# Reading a cupin–minibinder interface, edit by edit

The target is a cupin, a member of a protein family built around a small β-barrel.

Target sequence, which may be one domain of the protein: MKIKVLNPFQDGNPLWLGLDRPEEQMVRKVFQTITPDTVGSEHMMAGLTIFEPGEASSVHNHPGSEEFDFVIKGSGEVICDGERQSFKQNDFMFIPDGVPHQHVNTGDEPLWLIWLYTPQGQLPKD

The site takes in a short helix carrying Phe9, Gln10 and Asp11, strands bearing Pro14, Trp16, Lys29 and Phe31, and loops containing Leu19, Asp20, Glu24 and Glu55.

The binder is a helical minibinder of 74 residues, starting from this sequence: DEEKKFEILPKIQILGLDIALEVAKKEKDKEAGEEIIEYYKEVQSEGKSEKMTVEDLKEILKEAEEKLKELKAQ

Modelled complex:
């Protein structure tokens, strides 16, 4: 087993999530970086998502998986069941198994969010 | 110069996604944006290989910057 060091911009799989949504503000830039295809991971997936000001994820969950997030830069809010919690640079977030949630860049600068969920699964379609 | 490639490729990848979004929005066509993403994925893959030089990547970066500027000016 070999240690692999990846950079999301060089080794990640770039995509937009949310392009097929009628609402433009539910699009965000994604770089899937730790996956079975990139490193042979068996238990986790991880990557980087960049939200421009006003962009948000869809409301989604990862049934069977817990999610960890880390804020590289920027700020925003995480929304669960109508309740909002603010986050900022260097914050950790934990999202329990199956909890529907949404991240929103409520600031005026780009938000760079590292996400990881385990066990692995599929990215939300939107 | 492999170090220079590692400086240029991230800029290209971020710009490529920005271009893809602008194209998808202006044309109201997700597939048009996804084709742009696929193009820059090929640049990412080939840019790490001997198939592309640093100068090739600098030209692609310049073209991406100009393309995004044009799209936003429309």
């Amino acid at each position: 087993m070999k240690i692999k060091v990846l950079n999301p911009f060089q080794d990640g799989n770039p995509l937009w999530l949310g392009l097929d949504r009628p609402e433009e503000q539910m699009v965000r830039k994604v770089f899937q970086t730790i996956t079975p295809d990139t490193v042979g991971s068996e238990h986790m997936m991880a990557g980087l998502t960049i939200f421009e000001p006003g962009e948000a994820s869809s409301v989604h969950n990862h049934p069977g998986s817990e999610e960890f997030d880390f804020v590289i830069k920027g700020s925003g809010e995480v929304i669960c069941d109508g309740e909002r919690q603010s986050f900022k640079q260097n914050d950790f977030m934990f999202i329990p198994d199956g909890v529907p949630h949404q991240h929103v860049n409520t600031g005026d600068e780009p938000l760079w969010l590292i996400w990881l969920y385990t066990p692995q699964g599929q990215l939300p379609k939107d | 110069d492999e170090e220079k490639k590692f400086e240029i490729l991230p800029k290209i990848q971020i710009l490529g996604l920005d271009i893809a979004l602008e194209v998808a929005k202006k044309e109201k066509d997700k597939e048009a944006g996804e084709e742009i993403i696929e193009y820059y994925k090929e640049v990412q893959s080939e840019g790490k290989s001997e198939k592309m030089t640093v100068e090739d990547l600098k030209e692609i970066l310049k073209e991406a910057e100009e393309k995004l500027k044009e799209l936003k000016a429309q």

Nothing here is measured at the bench; every structure and outcome is a computed prediction. Each variant is made from the best design so far, the incumbent, and compared with it. The first incumbent is the starting design, which has no reliable predicted placement on the target, so its contacts are unknown.

## Variant 1: Q13D and K30H

Binder Gln13 in helix 1 becomes aspartate, and Lys30 in helix 2 becomes histidine. What does this shift toward negative charge do?

Result: The variant is predicted to bind more weakly and is dropped. It has no dependable pose, so contacts cannot explain the loss.

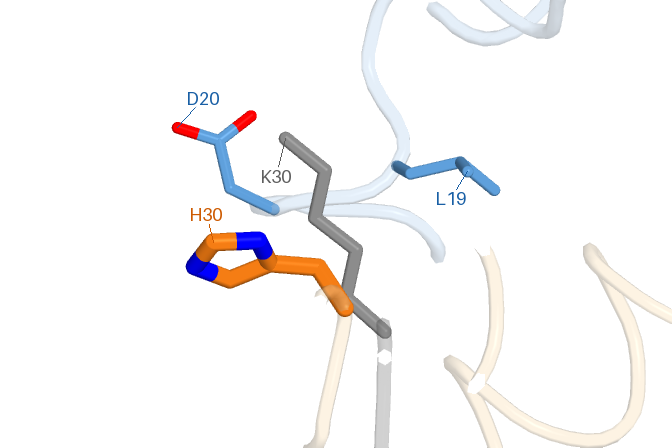
Binder edit K30H near target Leu19 and Asp20, with the old side chain gray, the new one orange and target residues blue. Here and below, any dashes link polar atoms that lie close in one sampled model; the text follows the consensus of the predictions, so the two can differ.

## Variant 2: I37L

Binder Ile37 in helix 2 becomes its isomer, leucine. Does moving a side-chain branch matter?

Result: Predicted binding is about the same, and the incumbent stays. Leu37 does take up a defined position against target Pro14 and Trp16, but the two similar hydrophobic side chains may serve equally well.

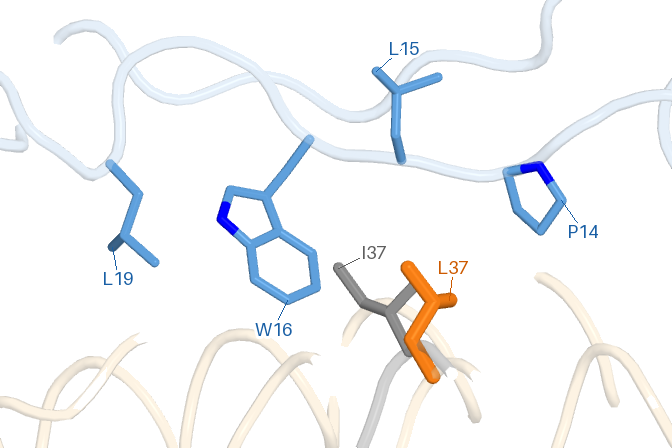
Binder edit I37L with target Pro14, Leu15, Trp16 and Leu19.

## Variant 3: F6N and K25Y

In binder helix 1, Phe6 becomes a small, polar asparagine and Lys25 becomes tyrosine. What comes of removing a ring at one end and adding one at the other?

Result: The pair is predicted to weaken binding and is set aside. No trustworthy pose emerges to show which edit is responsible.

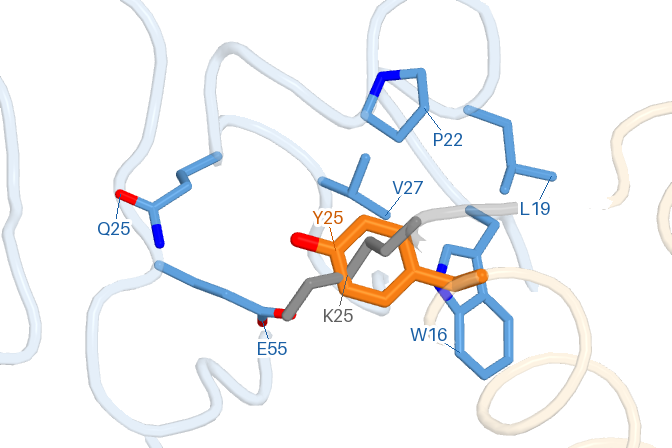
Binder edit K25Y, with the old binder laid onto the new pose, near target Trp16, Leu19, Pro22 and Val27.

## Variant 4: L17D and K30R

Binder Leu17 in helix 1 becomes aspartate, while Lys30 becomes arginine and stays positive. How does the design respond?

Result: Weaker binding is predicted, so neither edit is kept. Aspartate would be costly to bury in place of leucine, but with an uncertain pose and a second edit, that is conjecture.

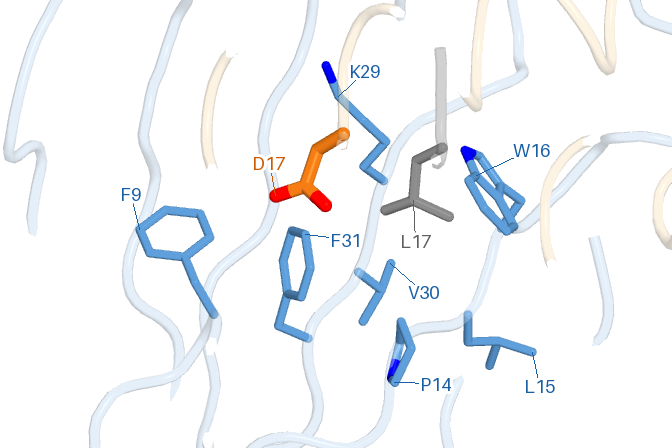
Binder edit L17D with target Pro14, Trp16, Lys29 and Phe31.

## Variant 5: Q13I and I37F

Binder Gln13 becomes isoleucine and Ile37 becomes phenylalanine. What does more hydrophobic surface on both helices do?

Result: This variant is predicted to bind more weakly and is discarded. Its placement is unresolved, leaving the cause open.

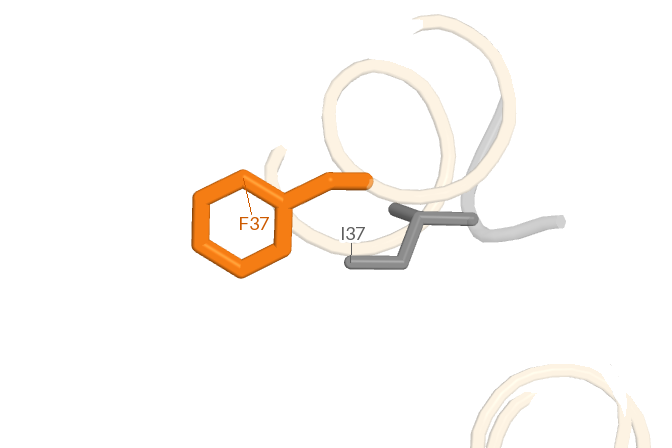
Binder edit I37F, with the old binder laid onto the new pose and no target residue near enough to draw.

## Variant 6: L9I and L17S

In binder helix 1, Leu9 becomes isoleucine and Leu17 shrinks to a polar serine. Does replacing these leucines register?

Result: Predicted binding hardly moves, and the incumbent stands. Neither design docks convincingly, so the tie says little about what these positions could contribute.

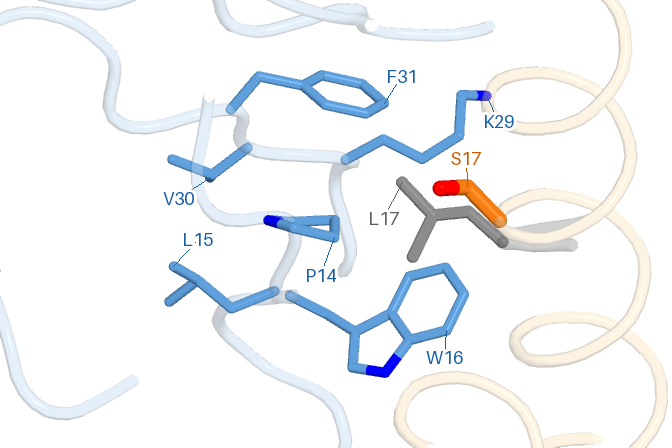
Binder edit L17S with target Pro14, Leu15, Trp16 and Phe31.

## Variant 7: L17Y and L21W

Binder Leu17 and Leu21, a turn apart on helix 1, become tyrosine and tryptophan. How do large rings fare on this face?

Result: The edits are predicted to leave binding roughly unchanged and are not retained. The added bulk brings no settled pose to interpret.

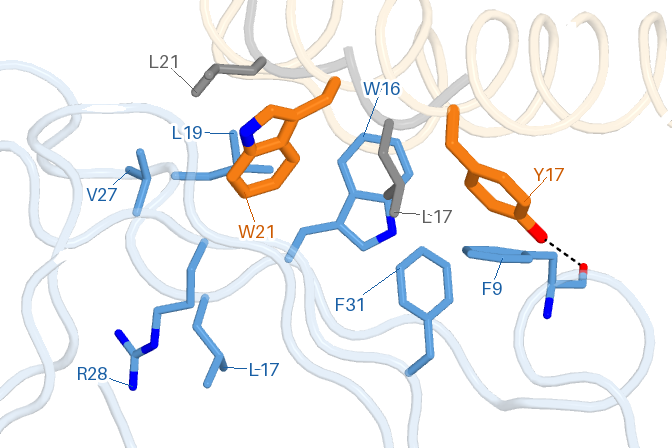
Binder edits L17Y and L21W with target Phe9, Trp16, Leu19, Val27 and Phe31.

## Variant 8: L21F and K30S

Binder Leu21 becomes phenylalanine, and Lys30 becomes a short, neutral serine. What follows from gaining a ring and shedding a charge?

Result: Together they are predicted to weaken binding, and the starting design remains the incumbent. Again there are no reliable contacts to supply a reason.

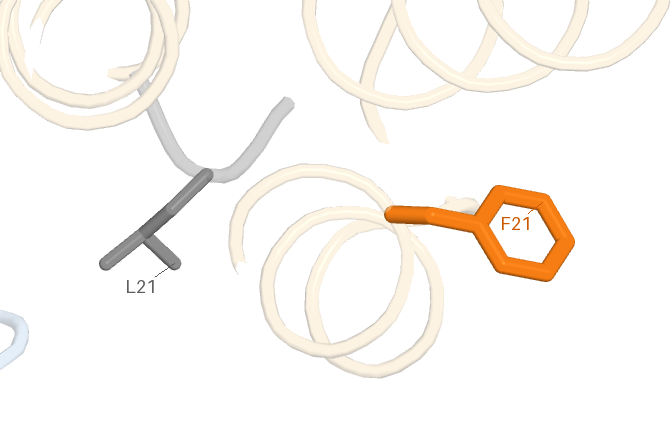
Binder edit L21F, with the old binder laid onto the new pose and no target residue within drawing range.

## Variant 9: L21R

Binder Leu21 alone changes, to arginine. What does a long, positive side chain do here?

Result: The variant is predicted to bind more tightly and becomes the incumbent, now with a defined pose. Binder Arg21 lies against target Trp16, Pro22 and Val27, hydrogen-bonds to the backbone of Pro22 and Glu24, and forms a salt bridge with Glu55. A hydrocarbon stem with a charged tip plausibly helps seat this design where a hydrophobic patch meets acidic loops, though it need not be the only way to do so.

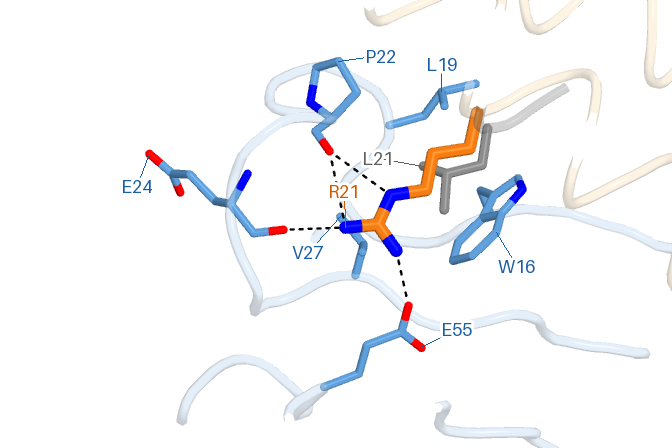
Binder edit L21R with target Trp16, Pro22, Glu24, Val27 and Glu55.

## Variant 10: K30R and G47A

Binder Lys30, which rests against target Leu19 and Asp20, becomes arginine. Binder Gly47, in helix 2 with no lasting target contact, becomes alanine. Do such conservative edits count?

Result: They are predicted to strengthen binding, and both are carried forward. Arg30 keeps the same neighbours and adds a salt bridge to target Asp20, while binder Arg21 trades backbone hydrogen bonds at target Pro22 and Glu24 for ones at Gly18 and Leu19. The salt bridge may help, and alanine may steady the helix better than flexible glycine, but this variant cannot divide the credit.

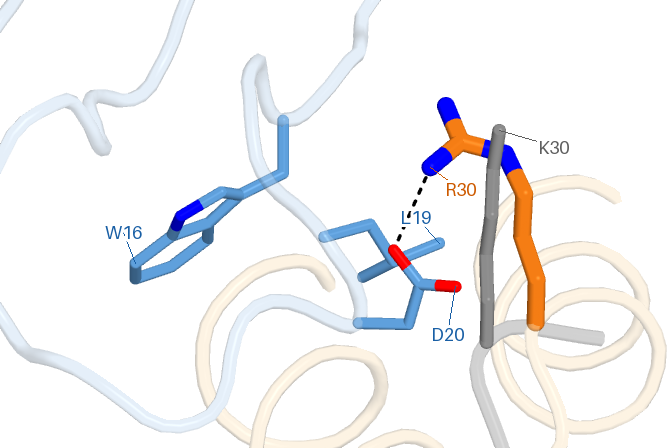
Binder edit K30R with target Trp16, Leu19 and Asp20.

## Variant 11: K25Y and K41I

Binder Lys25 forms a salt bridge with target Glu24, and binder Lys41 in helix 2 hydrogen-bonds to target Asn13 and touches Pro14. What if they become tyrosine and isoleucine?

Result: The variant is predicted to bind more weakly, so both lysines stay. Tyr25 meets target Pro22 and Ile41 still touches Pro14, but the lysines' polar links are gone. Binder Arg21 also gives up backbone hydrogen bonds while gaining a salt bridge to target Glu55. Nonpolar contact probably fails to repay these losses.

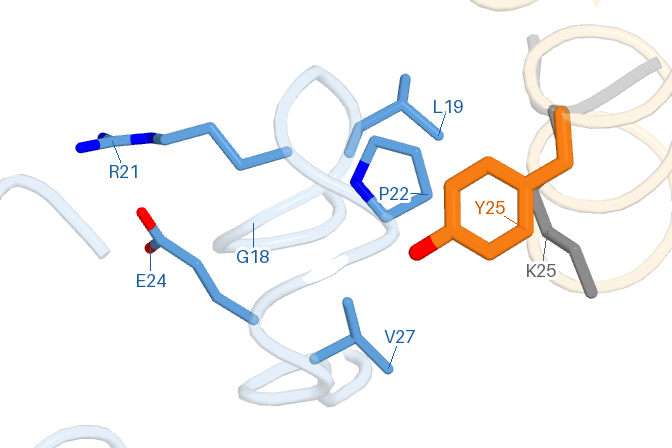
Binder edit K25Y with target Leu19, Pro22, Glu24 and Val27.

## Variant 12: R21L and R30K

Binder Arg21 touches target Trp16 and Leu19, hydrogen-bonds to the loop backbone and pairs with Glu24. Binder Arg30 touches target Leu19 and pairs with Asp20. What happens when the arginines revert to leucine and lysine?

Result: Predicted binding is about the same, and the incumbent keeps its place. Leu21 sits against target Trp16 and Pro22, and Lys30 stays beside Leu19 and Asp20 without the salt bridge. Binder Lys25 also loses its bridge to target Glu24.

The contacts do not explain the tie. This variant differs from the start only by G47A, which suggests that Ala47 contributes indirectly and that the arginines are dispensable once it is present.

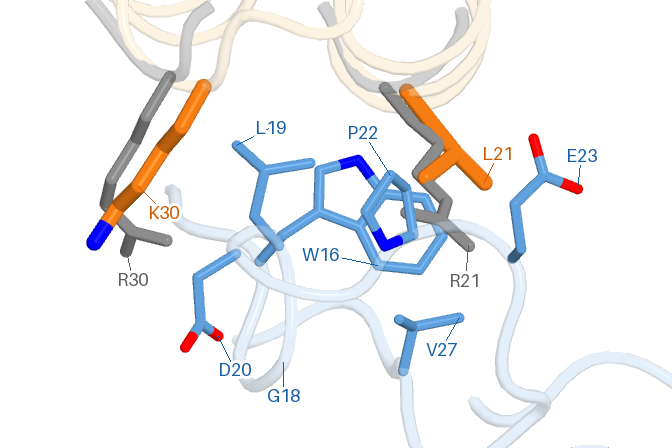
Binder edits R21L and R30K with target Trp16, Leu19, Asp20 and Pro22.

## Variant 13: F6M and Y39K

Binder Phe6, which touches target Gln10, becomes methionine. Binder Tyr39, in helix 2 with no persistent target contact, becomes lysine. What does replacing these aromatic residues do?

Result: The pair is predicted to strengthen binding, giving a new incumbent. Met6 reaches target Asn7 as well as Gln10. Binder Leu9, Arg21 and Lys48 gain contact with target Phe9, Val27 and Gln10, respectively, although Ile14 and Arg21 of the binder lose some other contacts. Flexible methionine may fit the short target helix better, but an indirect effect of Lys39 is also possible.

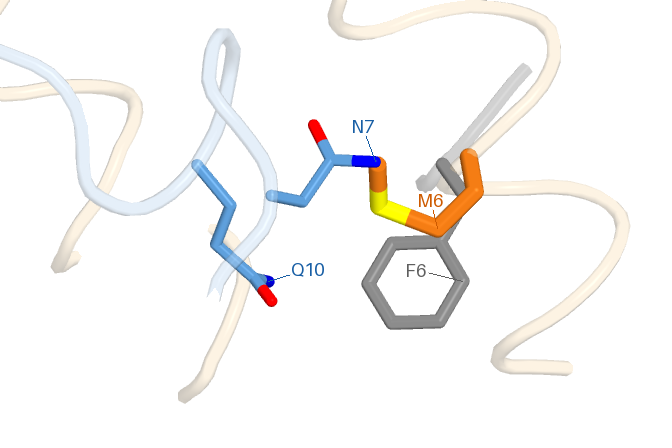
Binder edit F6M with target Asn7 and Gln10.

## Variant 14: L17M and K48N

Binder Leu17 nestles among target Pro14, Leu15, Trp16, Lys29 and Phe31, with a backbone hydrogen bond to Trp16. Binder Lys48 in helix 2 touches target Gln10 and forms a salt bridge with Asp11. How do methionine and asparagine fare in their places?

Result: The variant is predicted to bind far more weakly and is rejected. Met17 keeps leucine's contacts, while Asn48 hydrogen-bonds to target Gln10 but has no bridge to Asp11. Binder Ile14 also parts from target Lys29. The lost charge pair is a plausible cause, though methionine may fit less well among the same neighbours.

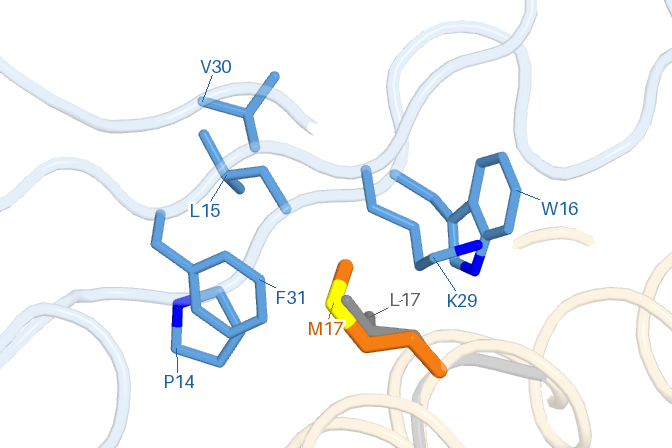
Binder edit L17M with target Pro14, Leu15, Trp16, Lys29 and Phe31.

## Variant 15: R30G and Q44M

Binder Arg30, the partner of target Leu19 and Asp20, becomes glycine. Binder Gln44 in helix 2, which touches target Phe9 and Gln10 and hydrogen-bonds to the backbone of Phe9 and Gly12, becomes methionine. Which way does the prediction go?

Result: These edits are predicted to weaken binding greatly, and neither is kept. Gly30 only grazes target Leu19, and Met44 keeps its neighbours but loses the hydrogen bonds. New contacts around target Pro22 and Glu23 apparently cannot offset the missing polar links, and glycine may also loosen the helix.

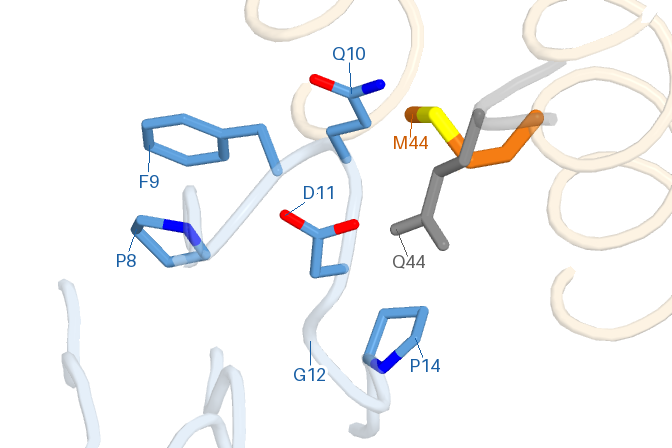
Binder edit Q44M with target Phe9, Gln10 and Gly12.

## Variant 16: R30E

Binder Arg30, lying against target Leu19 and paired with Asp20, becomes glutamate. What does reversing this charge do?

Result: The edit is predicted to weaken binding, so arginine stays. Glu30 still touches both target residues, but the salt bridge disappears, and binder Arg21 shifts from target Leu19 toward Pro22. Repulsion between the new acid and target Asp20 is the likely reason.

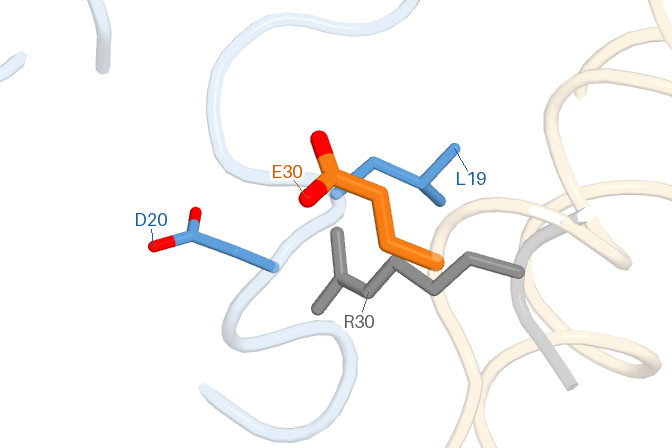
Binder edit R30E with target Leu19 and Asp20.

## Variant 17: R21K

Binder Arg21 now touches target Trp16, Leu19 and Val27 and hydrogen-bonds to the backbone of Glu24. How does lysine compare?

Result: Predicted binding is essentially unchanged, and the incumbent holds. Lys21 keeps only the contacts with target Trp16 and Leu19, while binder Ile14 picks up target Trp112. Covering Trp16 may matter more here than arginine's particular hydrogen bonds.

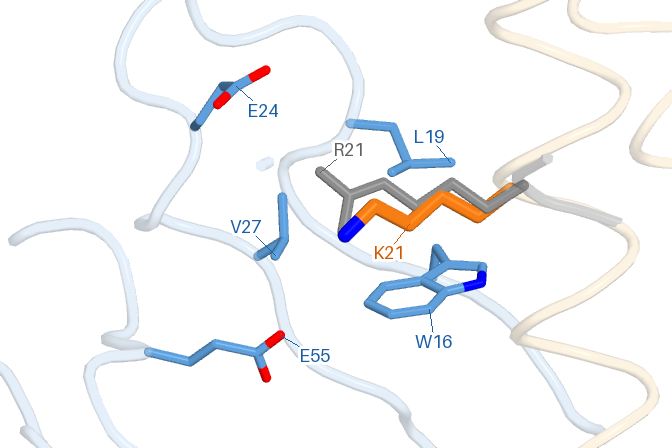
Binder edit R21K with target Trp16, Leu19, Glu24 and Val27.

## The design with F6M, L21R, K30R, Y39K and G47A

The best design overall is variant 13, which is predicted to bind far more tightly than the start and has a confidently modelled interface.

Its sequence: DEEKKMEILPKIQILGLDIAREVAKKEKDREAGEEIIEKYKEVQSEAKSEKMTVEDLKEILKEAEEKLKELKAQ

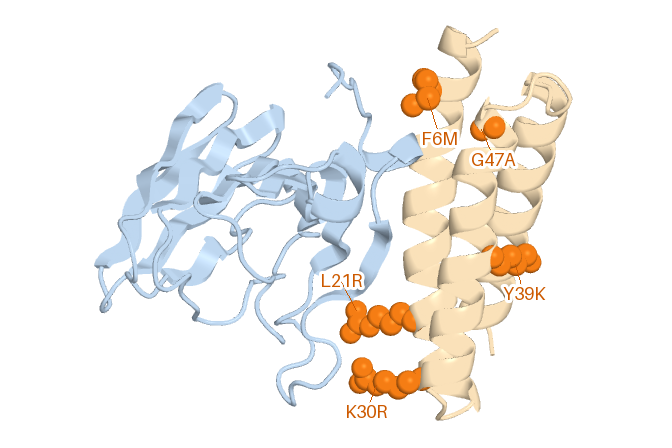
The whole complex, with the target pale blue, the binder pale orange and side chains that differ from the start as orange spheres.

## What does this target want from a binder?

The predictions favor a hydrophobic centre bordered by polar partners. On binder helix 1, Leu9, Pro10, Gln13 and Ile14 gather around target Phe9, Leu17 sits among target Pro14, Trp16 and Phe31, and Asp18 pairs with target Lys29. These roles rest mainly on the modelled structure, since no variant isolates them. Binder position 21 covers target Trp16 with arginine, lysine or, in the one later setting tried, leucine. Position 37 accepts isoleucine or leucine against target Pro14.

At the border, the clearest preference is for a positive side chain at binder position 30, beside target Asp20. Paired edits also support keeping binder Gln44 for the backbone of target Phe9 and Gly12, and binder lysines 25, 41 and 48 for target Glu24, Asn13 and Asp11, respectively. Met6 and Lys39 are favored as a pair, and Ala47 may support the binder's helix without steady target contact.

The predictions argue against an acid at binder position 30, against trading the border's polar side chains for hydrophobic ones, and especially against the combinations L17M with K48N and R30G with Q44M. No variant that introduces phenylalanine, tyrosine or tryptophan is predicted to bind more tightly.